# Reading a minibinder's interface with a HIT domain-containing protein

The starting design is a helical minibinder of 85 residues that takes up no reliably predicted position on its target, a HIT domain-containing protein. Every structure and binding outcome described here is computed rather than measured.

Target sequence: MSAPSSCLSCGQNAENPNRRPENWIASDDNWRVSHAIGAAVAGWLVLVPRRHVVTIADLTDDEAAALGTWQIRLSRALHAVTGCAKTYVAQFAELAGFEHVHFHVVPRADGLPHHFQGPRVFRLLGKPDQPAVTPAEVTRVSAALRSYLGGSDTSAAPSL

Starting design: GELSPEEIMEEFRKFRKEQRKILEELLKKAKEMGQEQAVKVFKAVIKYFDKEMSKLEKSGDIKKIRALLEEARKKGYFWWIMLQM

Folding the sequences together gives this model.
């Protein structure tokens, strides 16, 4: 058995959230929300379990219940922040080193050309002819989504 | 029509270049954001990709290369989804 030391998601889960706010847009005990690296779409989110899990069949009941809630919360946040017409949700996790379960949650802009719709939306991730959104834009959208999703910075709860 | 072995190799080199550019863009963006873990992982993936594609190219196994190109063509948008995994 190999340790998950080469797992991108596990490495991100172990990082200090304050150093990588775009990797910690929101979280609970079970899930973490990050902005995708290399996306040409601002607000392309990745929803990742905190535990190293490589198939959705192995999610716990608590993780599964939270997943349903997260999908709705993220869709609402993306509509509010980006003005998208729809959100896409997809899970694959097939590549070695990237087998840790993760769900893509992608805002589909009204008027998105047909050749980018549906599964073709992945043409907007990592392709050189579709330049990724800038770090500044990632930071701005991530901050807006963080504020919408519960504003951990604005909490008046017992943290004070 | 069916492509000659020379045409297949030319298409394969184009495919390698295009896929390599995707990986390079991901690495570049990870560096720009200070994403240390992603930088490590994308560097390793690039090294693996280069090694495996060079090995296949040197083999001259036209049948295998043709099959890979046909799969990639049929699964165009899914191919780079696999790179995100």
């Amino acid at each position: 058995m190999s340790a998950p030391s080469s797992c991108l998601s596990c490495g991100q889960n172990a990082e200090n959230p304050n150093r990588r706010p775009e990797n910690w847009i929101a979280s609970d005990d079970n899930w973490r929300v990050s902005h995708a690296i290399g996306a040409a779409v601002a607000g392309w989110l990745v929803l990742v379990p905190r535990r190293h899990v490589v198939t959705i069949a192995d999610l716990t009941d608590d993780e599964a219940a939270a997943l349903g809630t997260w999908q709705i919360r993220l869709s609402r946040a993306l509509h509010a922040v980006t003005g998208c017409a729809k959100t896409y949700v997809a899970q694959f996790a097939e590549l070695a080193g990237f087998e840790h379960v993760h769900f893509h949650v992608v805002p589909r802009a009204d008027g998105l050309p047909h050749h980018f719709q549906g599964p073709r939306v992945f043409r907007l991730l990592g392709k050189p002819d579709q330049p990724a959104v800038t770090p500044a834009e990632v930071t701005r959208v991530s901050a807006a989504l963080r504020s919408y999703l519960g504003g951990s910075d604005t909490s008046a709860a017992p943290s004070l | 029509g069916e492509l000659s072995p020379e045409e297949i190799m030319e298409e394969f080199r184009k495919f390698r270049k295009e896929q390599r550019k995707i990986l390079e863009e991901l690495l570049k963006k990870a560096k720009e954001m200070g994403q240390e873990q992603a930088v490590k992982v994308f560097k390793a993936v690039i090294k693996y990709f280069d090694k495996e594609m060079s090995k296949l190219e040197k083999s001259g196994d036209i049948k295998k290369i043709r099959a890979l190109l046909e799969e990639a063509r049929k699964k165009g948008y899914f191919w780079w989804i696999m790179l995100q995994m």

Each mutant is built from the running best and compared with it. The starting design fills that role first, and mutations always refer to the binder.

## The binder's second helix, loops and C-terminal helix

The first mutant combines p.Phe42Arg, in helix 2, with p.Phe78Tyr, in a loop near the C terminus. Without a settled pose, neither phenylalanine has an identifiable partner on the target. What the pair does to predicted binding is weaken it. The mutant cannot be placed reliably either, so contacts offer no explanation, and the starting design stays.

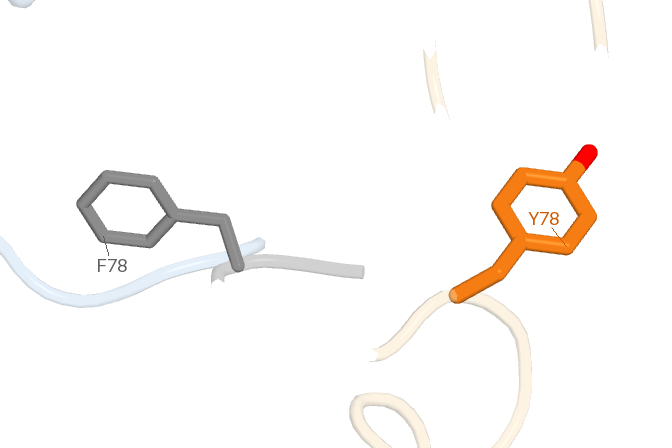
The site of p.Phe78Tyr, with the old side chain gray and the new one orange; target residues, blue in the close-ups, are too distant here to be drawn. In every panel, a dashed line is a polar contact in that particular model; some don't hold up in repeat predictions, and the text doesn't count them.

The mutation p.Gln35Met replaces a polar loop residue, whose contacts are likewise unknown, with a hydrophobic one of similar length. It leaves the design a weaker binder in the prediction. There is still no dependable pose from which to read a reason, and Gln35 is retained.

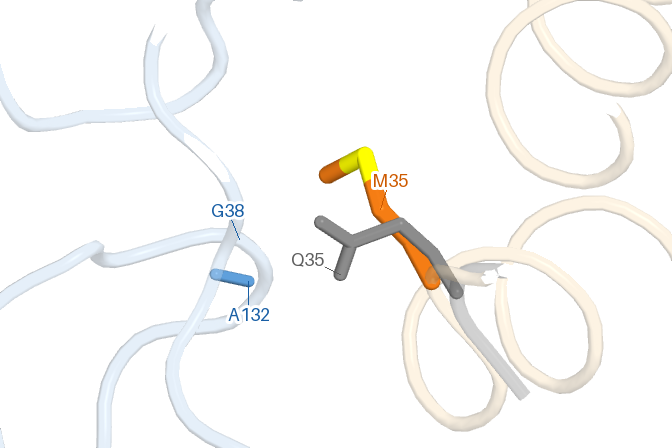
The site of p.Gln35Met, with target Gly38 and Ala132.

In helix 4, p.Met82Pro exchanges a flexible methionine, with no assignable contacts, for a rigid ring. Should the binder carry p.Met82Pro, its affinity for the target is expected to rise sharply. The complex now has a well-defined pose, in which Pro82 rests against target Phe122 and Leu125. Proline restricts the backbone and offers a compact nonpolar surface, so it may shape the binder's C-terminal end to fit this hydrophobic patch. This mutant becomes the running best.

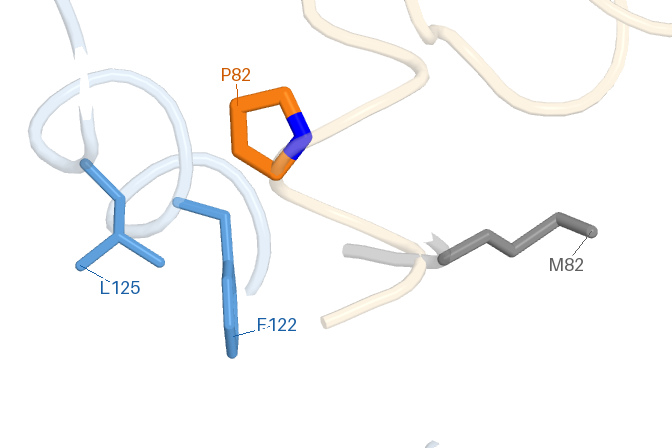
The site of p.Met82Pro, with target Phe122 and Leu125.

## Nonpolar contacts along the helices and at the C terminus

The next mutant pairs p.Leu26Gln with p.Met85His. Leu26, in helix 1, lies against target Gly126. The terminal Met85 contacts target Leu95, Phe98 and Leu125, while its backbone hydrogen-bonds to target His102 and His104. Relative to the running best, the pair seems to strongly disfavor complex formation in the model. No reliable pose remains. Both mutations put polar groups where nonpolar side chains were packed, a plausible cost, though their separate effects are unknown. Neither is kept.

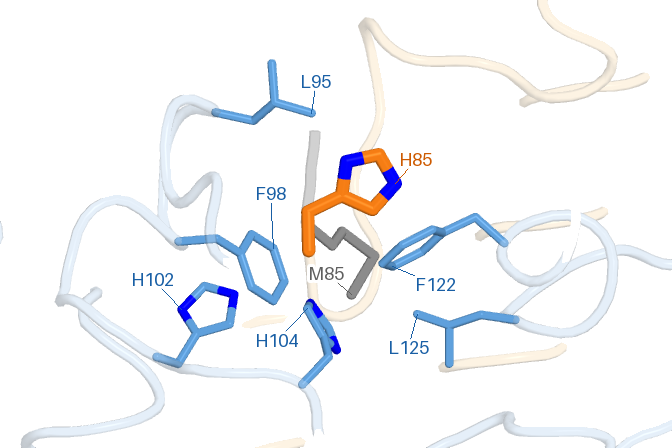
The site of p.Met85His, with target Leu95, Phe98, His102, His104, Phe122 and Leu125.

In helix 2, p.Val41Trp enlarges a residue that sits among target Ser6, Leu8, Gly97 and Phe98. Predicted binding to the target after p.Val41Trp: greatly reduced. The binder loses its defined placement. Valine fits where two stretches of the target chain meet, and an indole ring probably needs more room than that junction offers. Val41 stays.

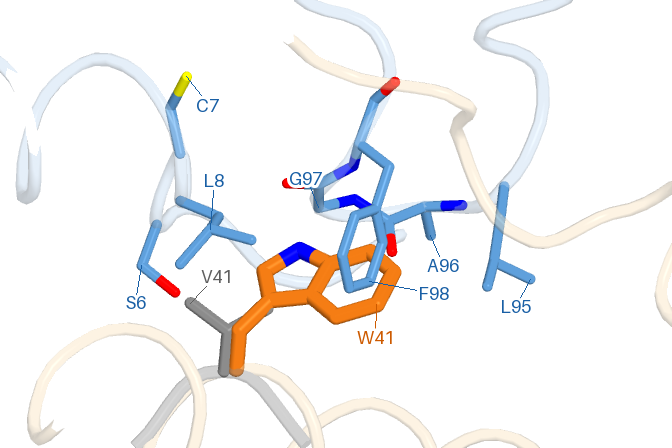
The site of p.Val41Trp, with target residues including Ser6, Leu8, Gly97 and Phe98.

The mutation p.Ala30Phe puts an aromatic ring on helix 1, where alanine only grazes target Ile37. The p.Ala30Phe variant is predicted to be a much weaker binder than the running best. Its pose is uncertain, so the cause can only be guessed: the ring may crowd the target or the binder's own helices. A light contact need not mean there is space to fill, and Ala30 is retained.

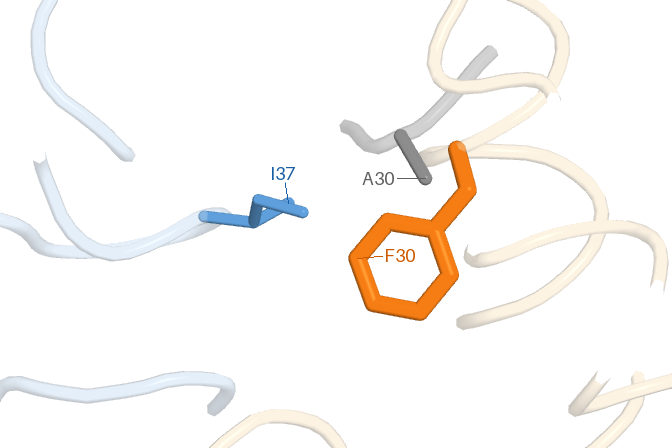
The site of p.Ala30Phe, with target Ile37.

At the C terminus, p.Gln84Phe comes with p.Met85Val. Gln84, in helix 4, lies against target Glu94 and Leu95 and forms backbone-to-backbone hydrogen bonds with them. Met85 has its nonpolar contacts and its backbone bonds to target His102 and His104. What these mutations do to modelled binding is weaken it severely.

Phe84 now meets target Phe98, while Val85 contacts target Phe92 and Phe122 and bonds backbone to backbone with target Ala93. Contacts shift elsewhere too: binder Tyr77 gains a hydrogen bond to target Glu94, for example, and binder Ile81 loses target Leu95. The terminus appears to settle differently, with new contacts that fail to make up for the original ones. Both mutations are dropped.

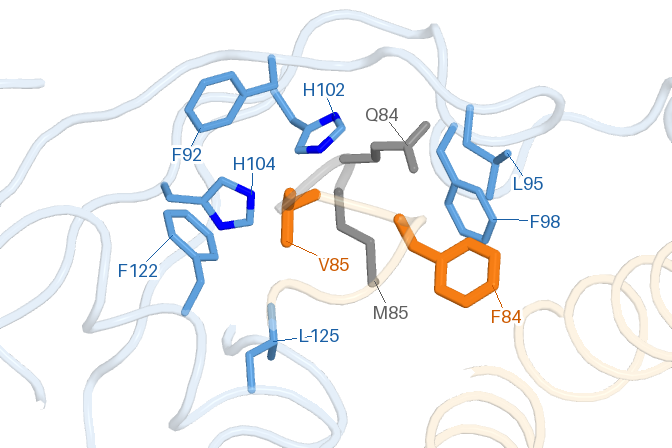
The sites of p.Gln84Phe and p.Met85Val, with target residues including Phe92, Leu95, Phe98, His102, His104 and Phe122.

## Helix 1 and the start of helix 2

The mutation p.Glu25Tyr changes a helix 1 residue that touches target Gly126 and Pro128. It leaves the design a stronger predicted binder. Tyr25 keeps those partners, adds target Lys127 and Ala132, and hydrogen-bonds to the backbone of Ala132. A flat ring tipped with a hydroxyl seems well suited to lying along this loop, even though binder Gln84 and Met85 lose their packing against target Leu95 and Leu125, respectively. The running best now carries Tyr25 and Pro82.

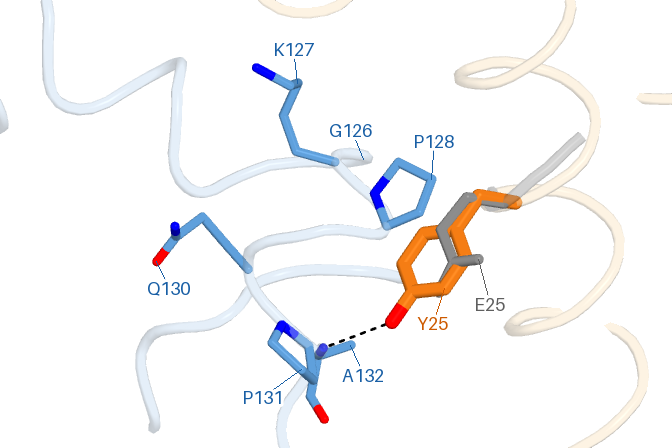
The site of p.Glu25Tyr, with target residues including Gly126, Lys127, Pro128 and Ala132.

Early in helix 2, p.Gln37Asn shortens a side chain that leans on target Gly11 and Glu15. Should the binder carry p.Gln37Asn, its computed affinity will hold roughly steady. Asn37 keeps Gly11, gives up Glu15 and hydrogen-bonds to the backbone of target Leu8. Nearby, binder Val41 trades target Gly97 for Ser6. The gains and losses apparently cancel, and Gln37 stays.

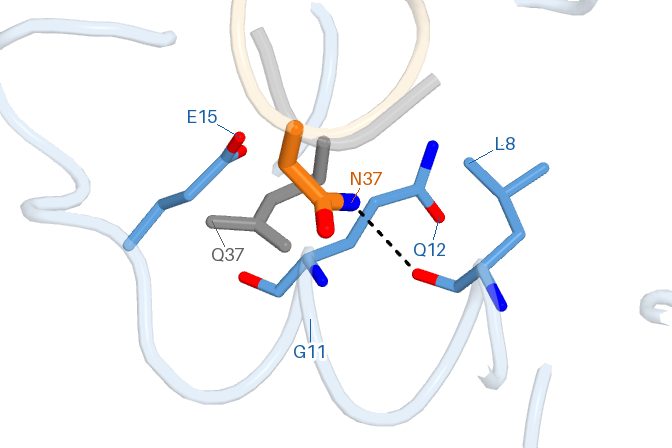
The site of p.Gln37Asn, with target Leu8, Gly11, Gln12 and Glu15.

Next door, p.Glu36Asp shortens an acidic residue that has no consistent partner on the target. Relative to the running best, it seems to leave predicted complex formation essentially unaffected. Asp36 just brushes target Arg20, and binder Ala44 and Tyr48 pick up contacts near the target's N terminus. A conservative change at a loosely engaged position plausibly matters little. The running best is unchanged.

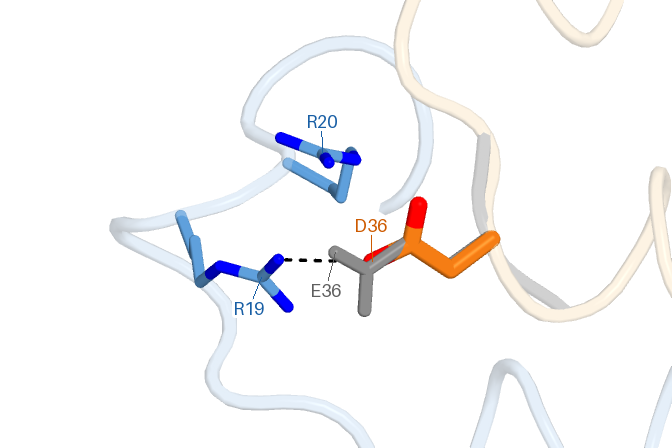
The site of p.Glu36Asp, with target Arg19 and Arg20.

In helix 1, p.Tyr25Met substitutes a flexible chain for the ring that contacts target Gly126, Lys127, Pro128 and Ala132. Modelled binding to the target after p.Tyr25Met: sharply reduced. The binder can no longer be placed with confidence. Methionine lacks both the flat face and the hydroxyl, which suggests that hydrophobicity alone is not enough here. Glutamate did support a pose, so a polar tip may be part of what this site prefers. Tyr25 is kept.

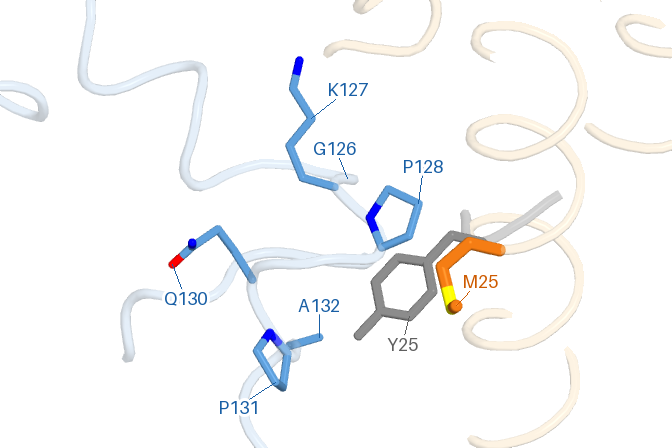
The site of p.Tyr25Met, with target residues including Gly126, Lys127, Pro128 and Ala132.

## Around the target's Leu95 and Phe122 loops

The next mutant joins p.Val45Thr, in helix 2, with the loop mutation p.Phe78Asp. Val45 makes only glancing contact with target Leu95, Ala96 and Phe98, and Phe78 scarcely reaches target Lys127. This variant is predicted to be a stronger binder than the running best.

Thr45 packs against target Leu95 and hydrogen-bonds to the backbone of Ala96, while Asp78 forms salt bridges with target Arg123 and Lys127. Binder Gln84 and Met85 also recover their lost packing. Threonine adds a hydroxyl while keeping valine's shape, and aspartate complements a basic patch, so either or both could account for the gain. Both are carried forward.

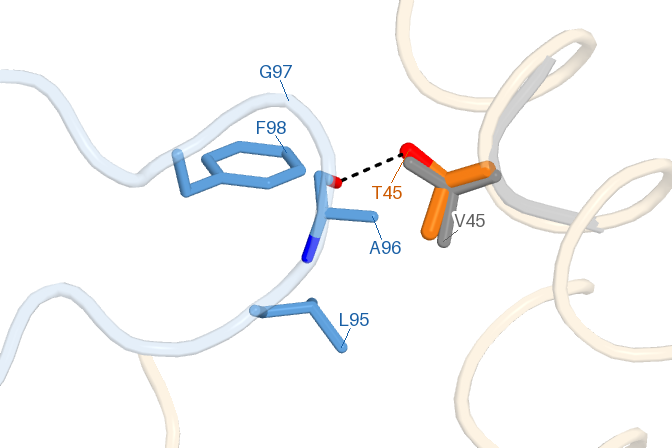
The site of p.Val45Thr, with target Leu95, Ala96, Gly97 and Phe98.

Earlier in helix 2, p.Gln37Phe places a ring where glutamine meets target Gly11 and Glu15. What p.Gln37Phe does to predicted binding is leave it about as it is. Phe37 lies against target Leu8 and Gly11, and contacts appear elsewhere, including one between binder Thr45 and target Phe98. With glutamine, asparagine and phenylalanine faring alike, this position looks tolerant. Gln37 remains.

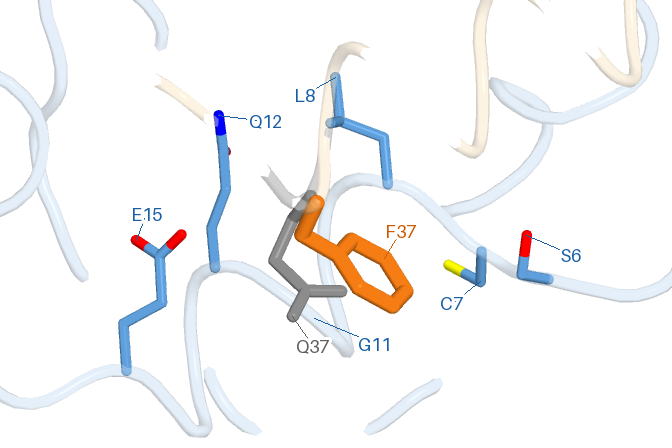
The site of p.Gln37Phe, with target residues including Leu8, Gly11, Gln12 and Glu15.

The mutations p.Phe42Leu and p.Trp79Ile replace aromatic side chains with smaller aliphatic ones. Phe42, in helix 2, contacts target Phe98, and the loop residue Trp79 spreads over target Pro119, Arg120, Phe122 and Arg123. Together they leave the design a stronger binder in the model.

Leu42 still meets target Phe98, Ile79 keeps only target Phe122 and Arg123, and binder Asp78 loses its salt bridge to target Lys127. The contacts therefore do not explain the gain, although smaller side chains may seat more easily. Both mutations enter the running best, with neither credited alone.

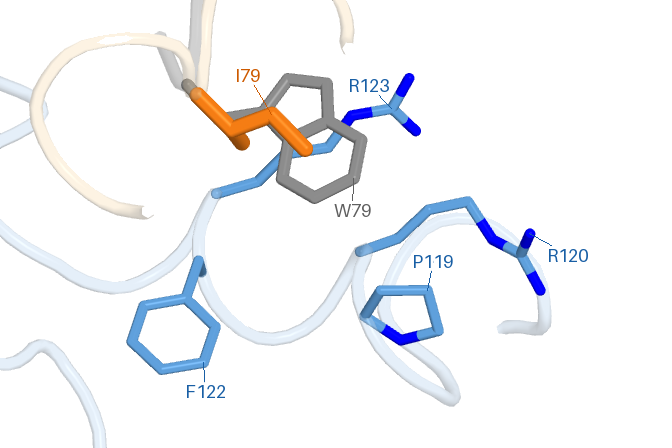
The site of p.Trp79Ile, with target Pro119, Arg120, Phe122 and Arg123.

Another pair is p.Lys40Leu, in helix 2, and p.Pro82Tyr, in helix 4. Lys40 only skims target Ser5, while Pro82 rests on target Phe122. Should the binder carry both, its affinity is expected to fall steeply.

Leu40 finds no lasting partner. Tyr82 contacts target Phe122, Leu125 and Gly126 and hydrogen-bonds to the backbones of Leu125 and Gly126. However, binder Ile22, Leu83 and Gln84 lose their packing against target Gly126, Phe122 and Glu94, respectively. Tyrosine may win its contacts by displacing its neighbors. That would fit proline's earlier advantage over methionine, though a cost from Leu40 cannot be excluded. Neither mutation is kept.

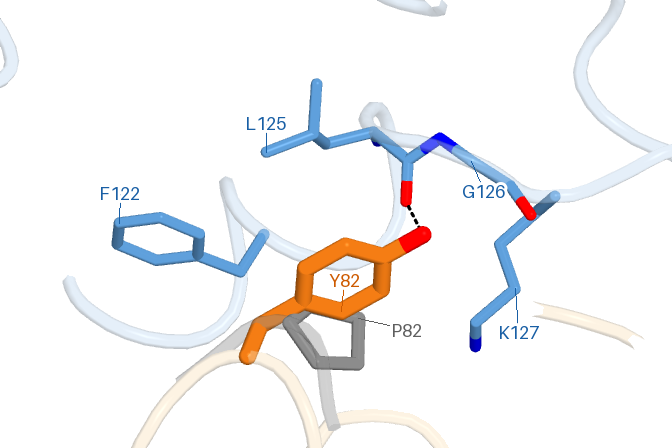
The site of p.Pro82Tyr, with target Phe122, Leu125 and Gly126.

## The edge near target Arg19 and Arg20

In the loop between helices 1 and 2, p.Gly34Tyr adds a large side chain to a residue whose backbone hydrogen-bonds to target Arg20. Relative to the running best, it seems to leave modelled complex formation much the same. Tyr34 only grazes Arg20 and the hydrogen bond is gone, which suggests that the interface depends little on that bond. Gly34 stays.

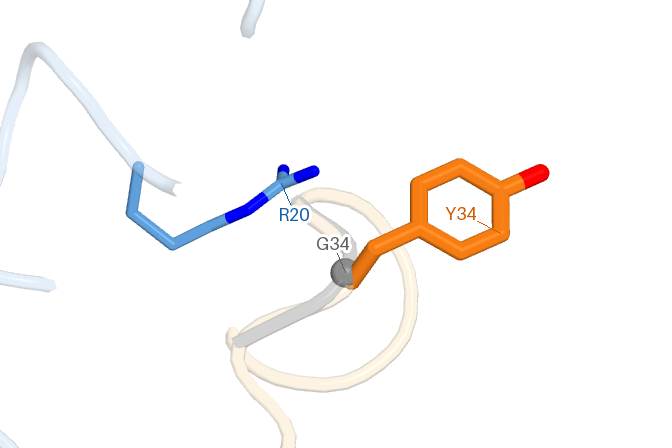
The site of p.Gly34Tyr, with target Arg20.

The mutation p.Glu36Val removes a charge from helix 2, where Glu36 now forms a salt bridge with target Arg19. Predicted binding to the target after p.Glu36Val: about unchanged. Val36 has no salt bridge and makes only faint contact with target Glu15. Exposed salt bridges often contribute little because water competes for both charges, which would fit the similar results for glutamate, aspartate and valine. Glu36 is retained.

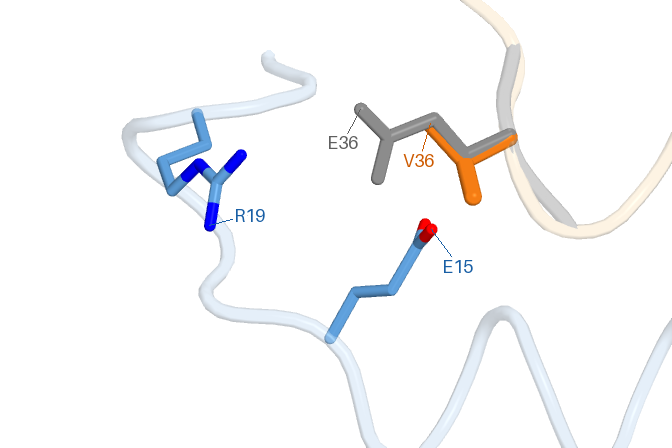
The site of p.Glu36Val, with target Glu15 and Arg19.

## The interface as a whole

The best design overall carries p.Glu25Tyr, p.Phe42Leu, p.Val45Thr, p.Phe78Asp, p.Trp79Ile and p.Met82Pro. It is predicted to bind far better than the starting design, and its interface is modelled with confidence.

Final design: GELSPEEIMEEFRKFRKEQRKILEYLLKKAKEMGQEQAVKVLKATIKYFDKEMSKLEKSGDIKKIRALLEEARKKGYDIWIPLQM

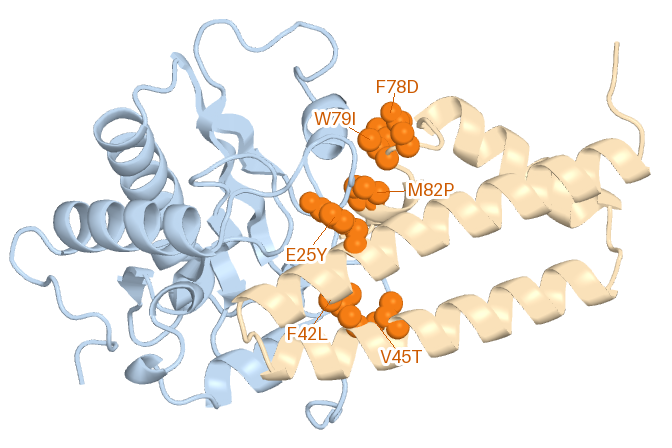
The whole final complex, with the target pale blue, the binder pale orange and the side chains that differ from the start shown as orange spheres.

The predictions favor a binder whose C-terminal end fits closely against the nonpolar surface formed by target Phe92, Leu95, Phe98, Phe122 and Leu125. A compact, rigid proline at binder position 82 has the strongest support. Around it, binder Ile81, Leu83 and Met85 supply hydrophobic packing, while the backbones of Gln84 and Met85 hydrogen-bond to the target. On helix 1, the predictions favor tyrosine at position 25, with a ring to cover the target loop and a hydroxyl to reach its backbone.

On helix 2, they favor a small nonpolar residue at position 41. Threonine at 45 and an acidic residue at 78, facing target Arg123, are supported as a pair, as are medium-sized aliphatic residues at 42 and 79. Binder positions 34, 36 and 37 accept the substitutions tried without clear gain or loss.

The predictions argue against bulky rings at binder positions 30 and 41 and against methionine at 25. On the less certain evidence of paired mutations, they also argue against tyrosine at 82, polar replacements for Leu26 and Met85, and changes that rearrange the terminal backbone bonds. Overall, they favor side chains whose size and polarity match the local target surface over those that simply reach more of it.